Interviewer: The target is a YokE-like PH domain-containing protein from unclassified Candidatus Epulonipiscium.

Target sequence: MLDWDRLINYTMDQVEDETIRGGRVLYGRELYTRGIDRMLDRNEEALYLTKNNVGDAYLITTKGMIVFTRNSRRELYYDFYRDQISFIDFQSRCGRFDSDVEIIIEFNRNSRFVISIDMYYENIAKDIYYYFRDIKDRQYNNHRSYDRF

Starting minibinder sequence: MSALEKKLLKDTKFAKYHDKYENGEIDIEYFVFIAYKAIQFIDKLIEDNKDDKEVVKELEELADAFAPIYPPLKEQAEKERAQQ

Co-folded model of the target and the binder:
Amino acid sequence: MLDWDRLINYTMDQVEDETIRGGRVLYGRELYTRGIDRMLDRNEEALYLTKNNVGDAYLITTKGMIVFTRNSRRELYYDFYRDQISFIDFQSRCGRFDSDVEIIIEFNRNSRFVISIDMYYENIAKDIYYYFRDIKDRQYNNHRSYDRF
Amino acid sequence: MSALEKKLLKDTKFAKYHDKYENGEIDIEYFVFIAYKAIQFIDKLIEDNKDDKEVVKELEELADAFAPIYPPLKEQAEKERAQQ
Repeated sequence: MLDWDRLINYTMDQVEDETIRGGRVLYGRELYTRGIDRMLDRNEEALYLTKNNVGDAYLITTKGMIVFTRNSRRELYYDFYRDQISFIDFQSRCGRFDSDVEIIIEFNRNSRFVISIDMYYENIAKDIYYYFRDIKDRQYNNHRSYDRF
Repeated sequence: MSALEKKLLKDTKFAKYHDKYENGEIDIEYFVFIAYKAIQFIDKLIEDNKDDKEVVKELEELADAFAPIYPPLKEQAEKERAQQ
């Protein structure tokens, strides 16, 4: 008889290892149980939180994005009014035991982020990508209005 | 409930996630995600060992042990998400 305890635990060890890059997404009611509102302005709402097992997190809001990284003890905040999105892309990455989608977002001033989300959340990741793309388009249109003289 | 199904819910690392879900330490979306990744990994193990029929049979038994657990949880998580 196979040692089922060892096989199950081996499986779970690999699952935990495979979730290092690709994260989960919290949204809607899930966000309200996390105390996230303490990090936001009064008229700012949280829309999505991506998290992985190594402590990288991206909190996407109605006003911008707050970045938490494992290697930094400081939050980075990007404000859609002041920080222009210079590049936004969506791509799939397939590994042997890991499949994820990546949202690549770059703000002016060399602020490039790769938001890696497990394929399980692909549809929500596309919603996040479209949100950023809409923001970028609105920033471009507003900038053109100011630049005309 | 089979002995393997009982092990998934007791005395294993998977059972610890199940207990955390029942205790409210993790939400249903995270527990379903963990279960999904476990099944995905087992499916890849089956493919990697496809030439060893005894190993495949045992891995298929493990995958089948998720049958009473994973689909109802996934359905519940999808219902809760749709209500948001």

Designer: Every structure and binding effect discussed here is computed rather than measured.

Interviewer: The first mutant is E58R, in the binder's helix 4, where the glutamate rests against target L2. What happens?

Designer: Predicted affinity is essentially unchanged, so the starting design remains our template, the best so far. The arginine lies against target M1 and W4 and hydrogen-bonds to the backbone of L2, without apparent benefit.

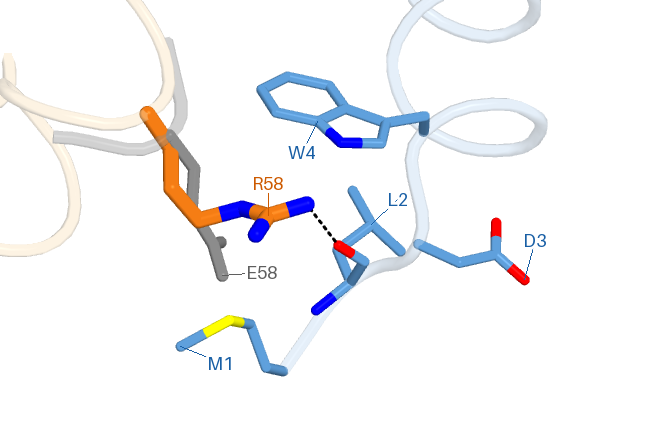
E58R beside target M1, L2 and W4, with the old side chain gray, the new one orange and target residues blue. Only one of the repeated predictions is pictured each time, with dashes for its possible hydrogen bonds; the description keeps to bonds found in a majority of the models.

Interviewer: What about E29W with Y36M? Both are in helix 3, where E29 touches target E30 and Y36 touches target Y120.

Designer: Predicted affinity decreases. No reliable binding arrangement emerges, so there are no new contacts to interpret. Added bulk at 29 or the missing ring at 36 could be responsible.

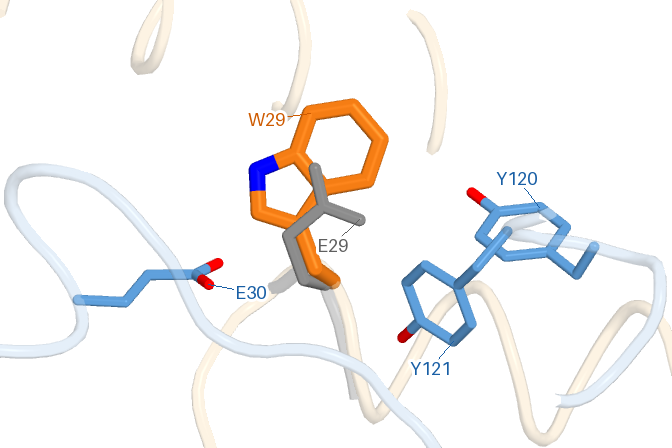
E29W overlaid on the template's pose, near target E30, Y120 and Y121.

Interviewer: Next come E29L, K37P and R81Q. Binder K37 contacts target V15 and forms a salt bridge with D118, while binder R81, in helix 4, hydrogen-bonds to target Y27.

Designer: The calculation disfavors this mutant and cannot place it with confidence. Proline removes the charge and tends to disrupt helices, making it a plausible cause, though the other swaps may contribute.

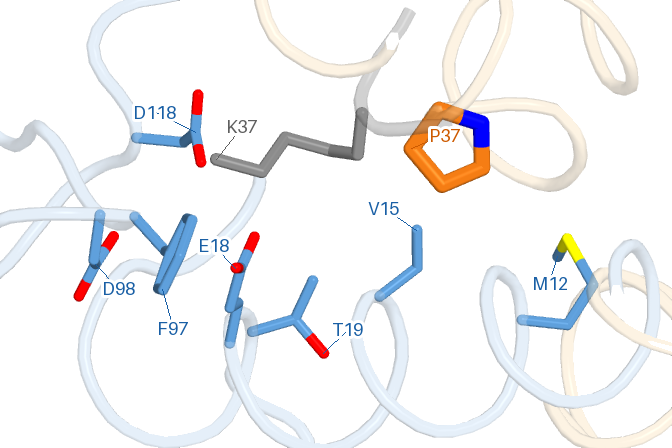
K37P overlaid on the template's pose, near target V15, E18 and D118.

Interviewer: And F33V, F41L and L45E, all in helix 3? F33 lies against target D118, Y120 and Y121, F41 against target Y10, T11 and Q14, and L45 has no lasting contact.

Designer: Together they are expected to reduce affinity, and the binder's position is uncertain. Shrinking both aromatic side chains may leave gaps, while the new charge could disturb the binder's own packing.

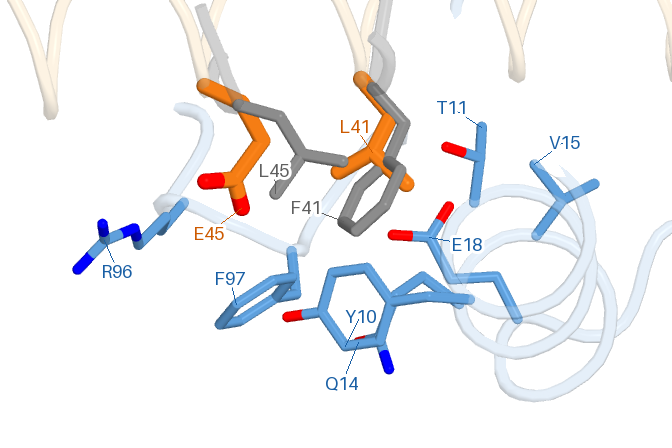
F41L and L45E near target Y10, T11, Q14 and F97.

Interviewer: Now take T12N, F33Y and R81Y. The binder's loop residue T12 touches target I8, and F33 and R81 sit as before.

Designer: Predicted affinity increases, and this becomes the template. Binder N12 still touches target I8, and binder Y33 adds target R24 to its neighbors. Binder Y81 packs against target Y27, I124 and D127 and hydrogen-bonds to Y48 and D127. Tyrosine's ring and hydroxyl seem suited to that partly greasy, partly polar patch, but the credit can't be divided among the swaps.

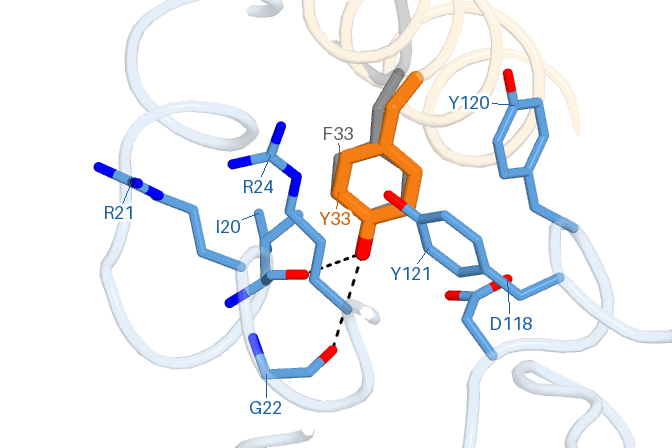
F33Y among target R24, D118, Y120 and Y121.

Interviewer: How about tryptophans, N12W and Y30W? Binder N12 touches target I8, and Y30, in helix 3, leans on target R24.

Designer: This one comes out far behind in the prediction, with no dependable placement on the target. One or both sites may lack room for so large a ring system.

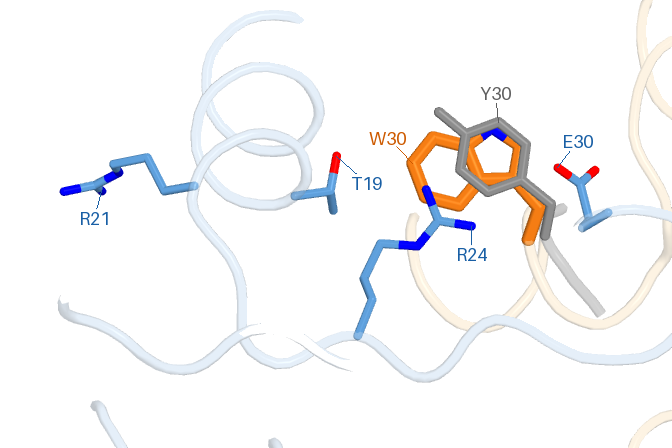
Y30W near target T19, R21, R24 and E30.

Interviewer: D27E lengthens an acid in the loop before helix 3. The aspartate sits near the like charge of target E30.

Designer: Predicted affinity is higher, so the swap joins the template. The glutamate now packs against target E30. Its extra methylene may allow that contact while letting the negative charges point apart.

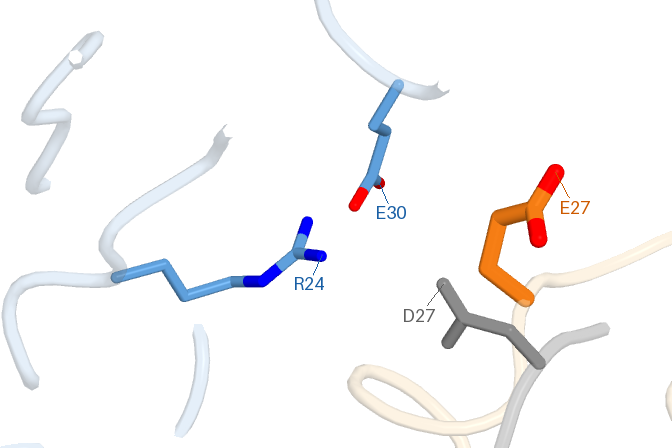
D27E beside target R24 and E30.

Interviewer: Then E29D with Y30L? Binder E29 now hydrogen-bonds to target Y27 and Y120 and touches Y121, and binder Y30 still meets target R24.

Designer: The calculation favors the pair, and both are carried forward. Binder D29 gains a salt bridge with target R24 and hydrogen-bonds to Y27 and Y121, despite the acidic E30 nearby. Binder L30 keeps the contact with target R24. The smaller side chains may fit better together around that arginine.

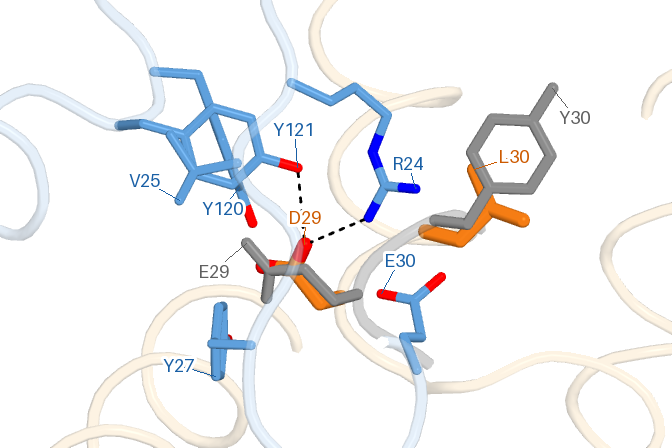
E29D and Y30L near target R24, Y27, Y120 and Y121.

Interviewer: Suppose D29E restores the glutamate in that network, alongside I42V and E58D. Binder I42 only grazes target T11, and E58 currently meets target M1 and the L2 backbone.

Designer: Predicted affinity is lower. Binder E29 keeps the salt bridge but loses the hydrogen bond to target Y27. Binder D58 touches target L2 without the backbone bond, and V42 still just brushes target T11. Either lost bond might matter.

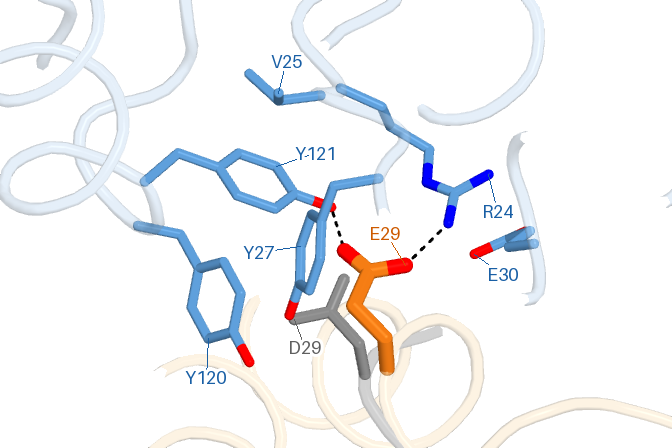
D29E near target R24, Y27, E30 and Y121.

Interviewer: What does A65V do alone? That alanine in helix 4 sits against target W4.

Designer: It is expected to reduce affinity. Valine still touches the tryptophan, and contacts elsewhere shift without offering a clear explanation. A branched side chain may crowd this spot, and valine suits helices less well than alanine.

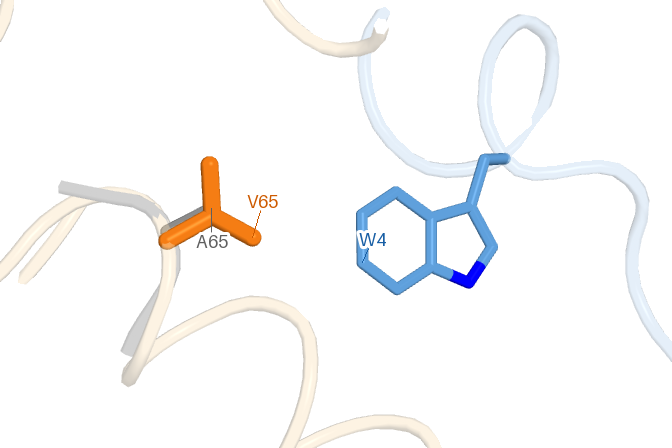
A65V beside target W4.

Interviewer: Next, Y17R and L30Q. Y17, in helix 2, lies against target M12 and E16 and hydrogen-bonds to the latter, while L30 touches target R24.

Designer: Predicted affinity decreases. Binder R17 makes a salt bridge with target E16 but gives up M12, and binder Q30 stays against target R24. The new charge pair may not repay the loss of nonpolar surface at these positions.

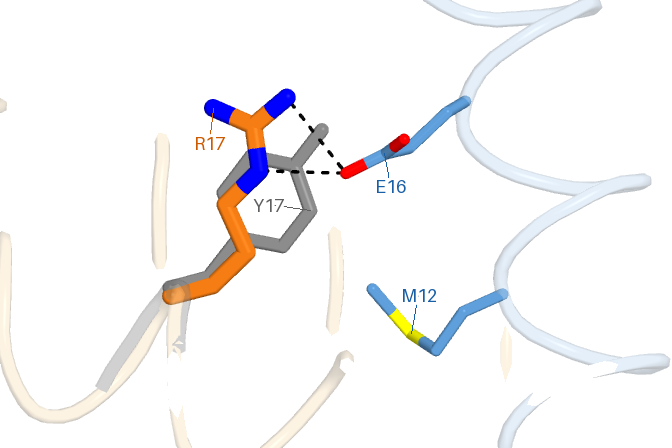
Y17R beside target M12 and E16.

Interviewer: What of D29Q, E47Y and G for E at 61, that is, E61G? Binder D29 pairs with target R24 amid the tyrosines. E47, in helix 3, pairs with target R96 and touches F97, and E61, in helix 4, skims target W4.

Designer: Predicted affinity stays about level, and the template stands. Both salt bridges go, but binder Q29 hydrogen-bonds to target Y27 and Y120, and binder Y47 lies against target R96 and F97. G61 has little contact. Either those bridges are replaceable or gains and losses cancel.

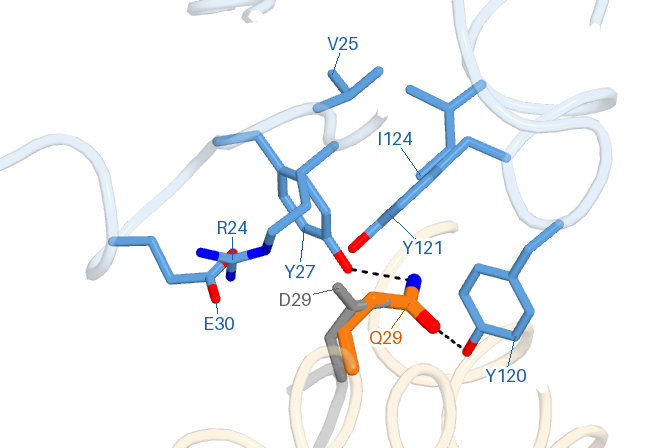
D29Q near target R24, Y27, Y120 and Y121.

Interviewer: Consider E22K with I34F. E22, in helix 2, has no consistent target partner, while I34, in helix 3, contacts target M12 and V15.

Designer: This mutant comes out ahead in the prediction and becomes the template. Binder F34 keeps both contacts and extends to target T19, while K22 still has no regular partner. Binder D11 and N12 also gain hydrogen bonds to target D5. Fuller coverage of the target helix is a plausible reason, though an indirect effect of the lysine can't be excluded.

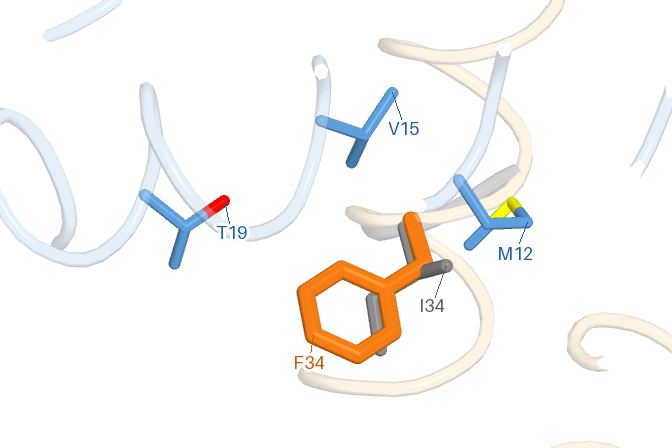
I34F beside target M12, V15 and T19.

Interviewer: L59F puts a ring in helix 4, where the leucine touches target L7. How does it fare?

Designer: Predicted affinity hardly moves, so leucine stays. Phenylalanine reaches target L2 as well as L7, suggesting that there is room here but little to gain by filling it.

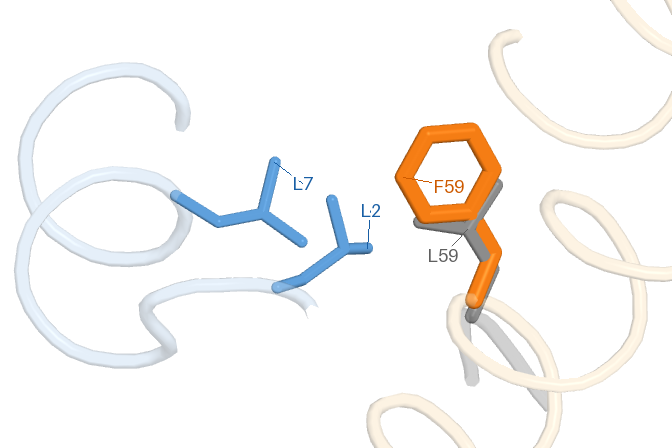
L59F beside target L2 and L7.

Interviewer: And N12D with D29V? Binder N12 hydrogen-bonds to target D5 and touches I8. Binder D29 engages target R24, Y27, Y120 and Y121.

Designer: Predicted affinity is much lower, and no trustworthy complex emerges. Aspartate at 12 would face the like charge of target D5, and valine's side chain cannot hydrogen-bond to the tyrosines. Either could account for it.

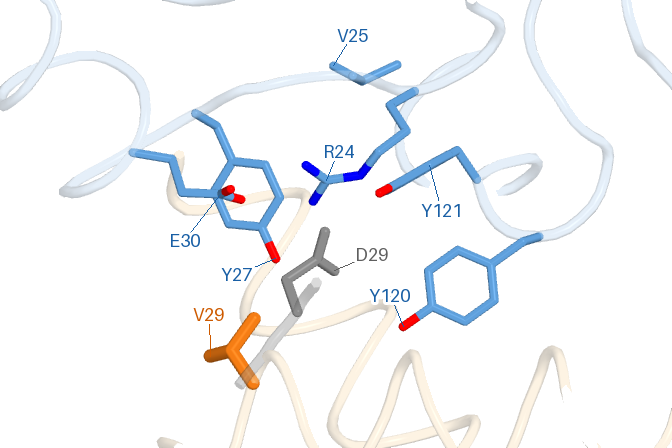
D29V overlaid on the template's pose, near target R24, Y27, Y120 and Y121.

Interviewer: What about D11L and F41S? The backbone of the binder's loop residue D11 hydrogen-bonds to target D5, and F41 covers target Y10, T11 and Q14.

Designer: The calculation strongly disfavors them. Binder L11 finds no stable contact, and S41 scarcely reaches target T11 and Q14. Binder L4, L8 and N12 also lose interactions with target W4, I8 and D5, respectively. Removing the ring or altering the loop may loosen the grip on that whole helix.

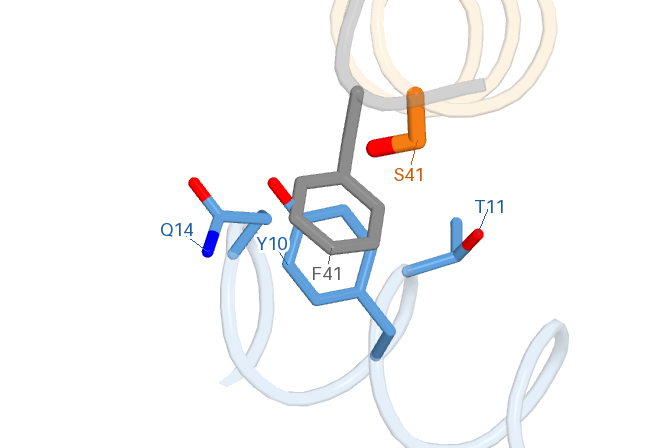
F41S near target Y10, T11 and Q14.

Interviewer: Now N12Q, E27A and L30Y. Binder N12 holds target D5 and I8, E27 lies against target R29 and E30 with a salt bridge to R29, and L30 meets target R24.

Designer: Predicted affinity decreases sharply. Binder Q12 loses its hold, and A27 touches only target E30. Binder Y30 adds contact with target T19, but the backbone hydrogen bonds from binder D11 and K13 to target D5 and N9 disappear. Earlier templates also had tyrosine at 30, so the loop swaps seem likelier causes, though neither is isolated.

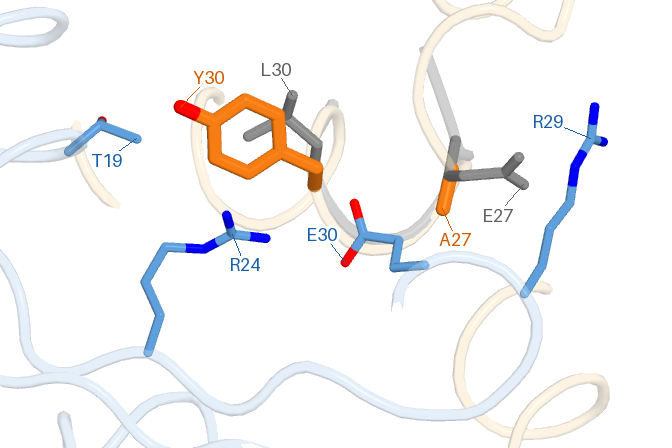
L30Y and E27A near target T19, R24, R29 and E30.

Interviewer: Which design is best overall?

Designer: The template carrying T12N, E22K, D27E, E29D, Y30L, F33Y, I34F and R81Y. Its predicted affinity is far higher than the starting design's, and its interface is modelled with confidence.

Final sequence: MSALEKKLLKDNKFAKYHDKYKNGEIEIDLFVYFAYKAIQFIDKLIEDNKDDKEVVKELEELADAFAPIYPPLKEQAEKEYAQQ

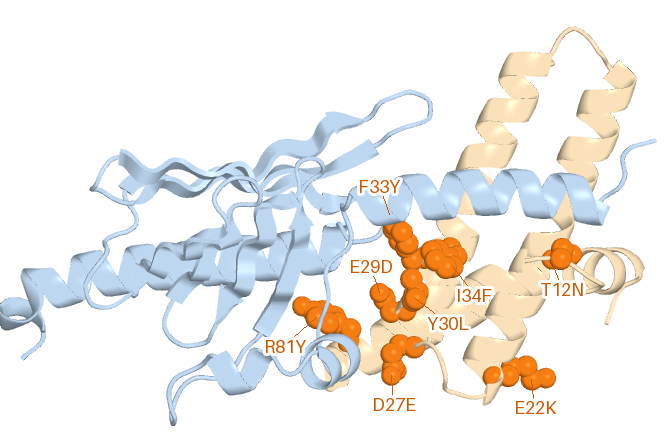
The final complex, with the target pale blue, the binder pale orange and side chains that differ from the start as orange spheres.

Interviewer: So what does this target want from a binder?

Designer: The predictions favor nonpolar cover along the target helix from W4 to T19, supplied by binder L8, F14, Y17, F34, F41 and L62, with a small alanine at 65. At binder position 12 they favor asparagine, which reaches target D5.

Around target R24, Y27, Y120 and Y121, they favor a hydrogen-bonding side chain at binder 29, preferably aspartate, with leucine at 30 and tyrosine at 33. Binder glutamate 27 pairs with target R29, lysine 37 with target E18 and D118, and tyrosine 81 bridges target Y48 and D127.

The calculation disfavors mutants with hydrophobic residues at 29, tryptophans at 12 and 30, acid or glutamine at 12, proline at 37, smaller replacements for the rings at 33 and 41, or valine at 65. Only D27E and A65V shift the prediction as single swaps, so the other preferences are inferred from combinations and contacts.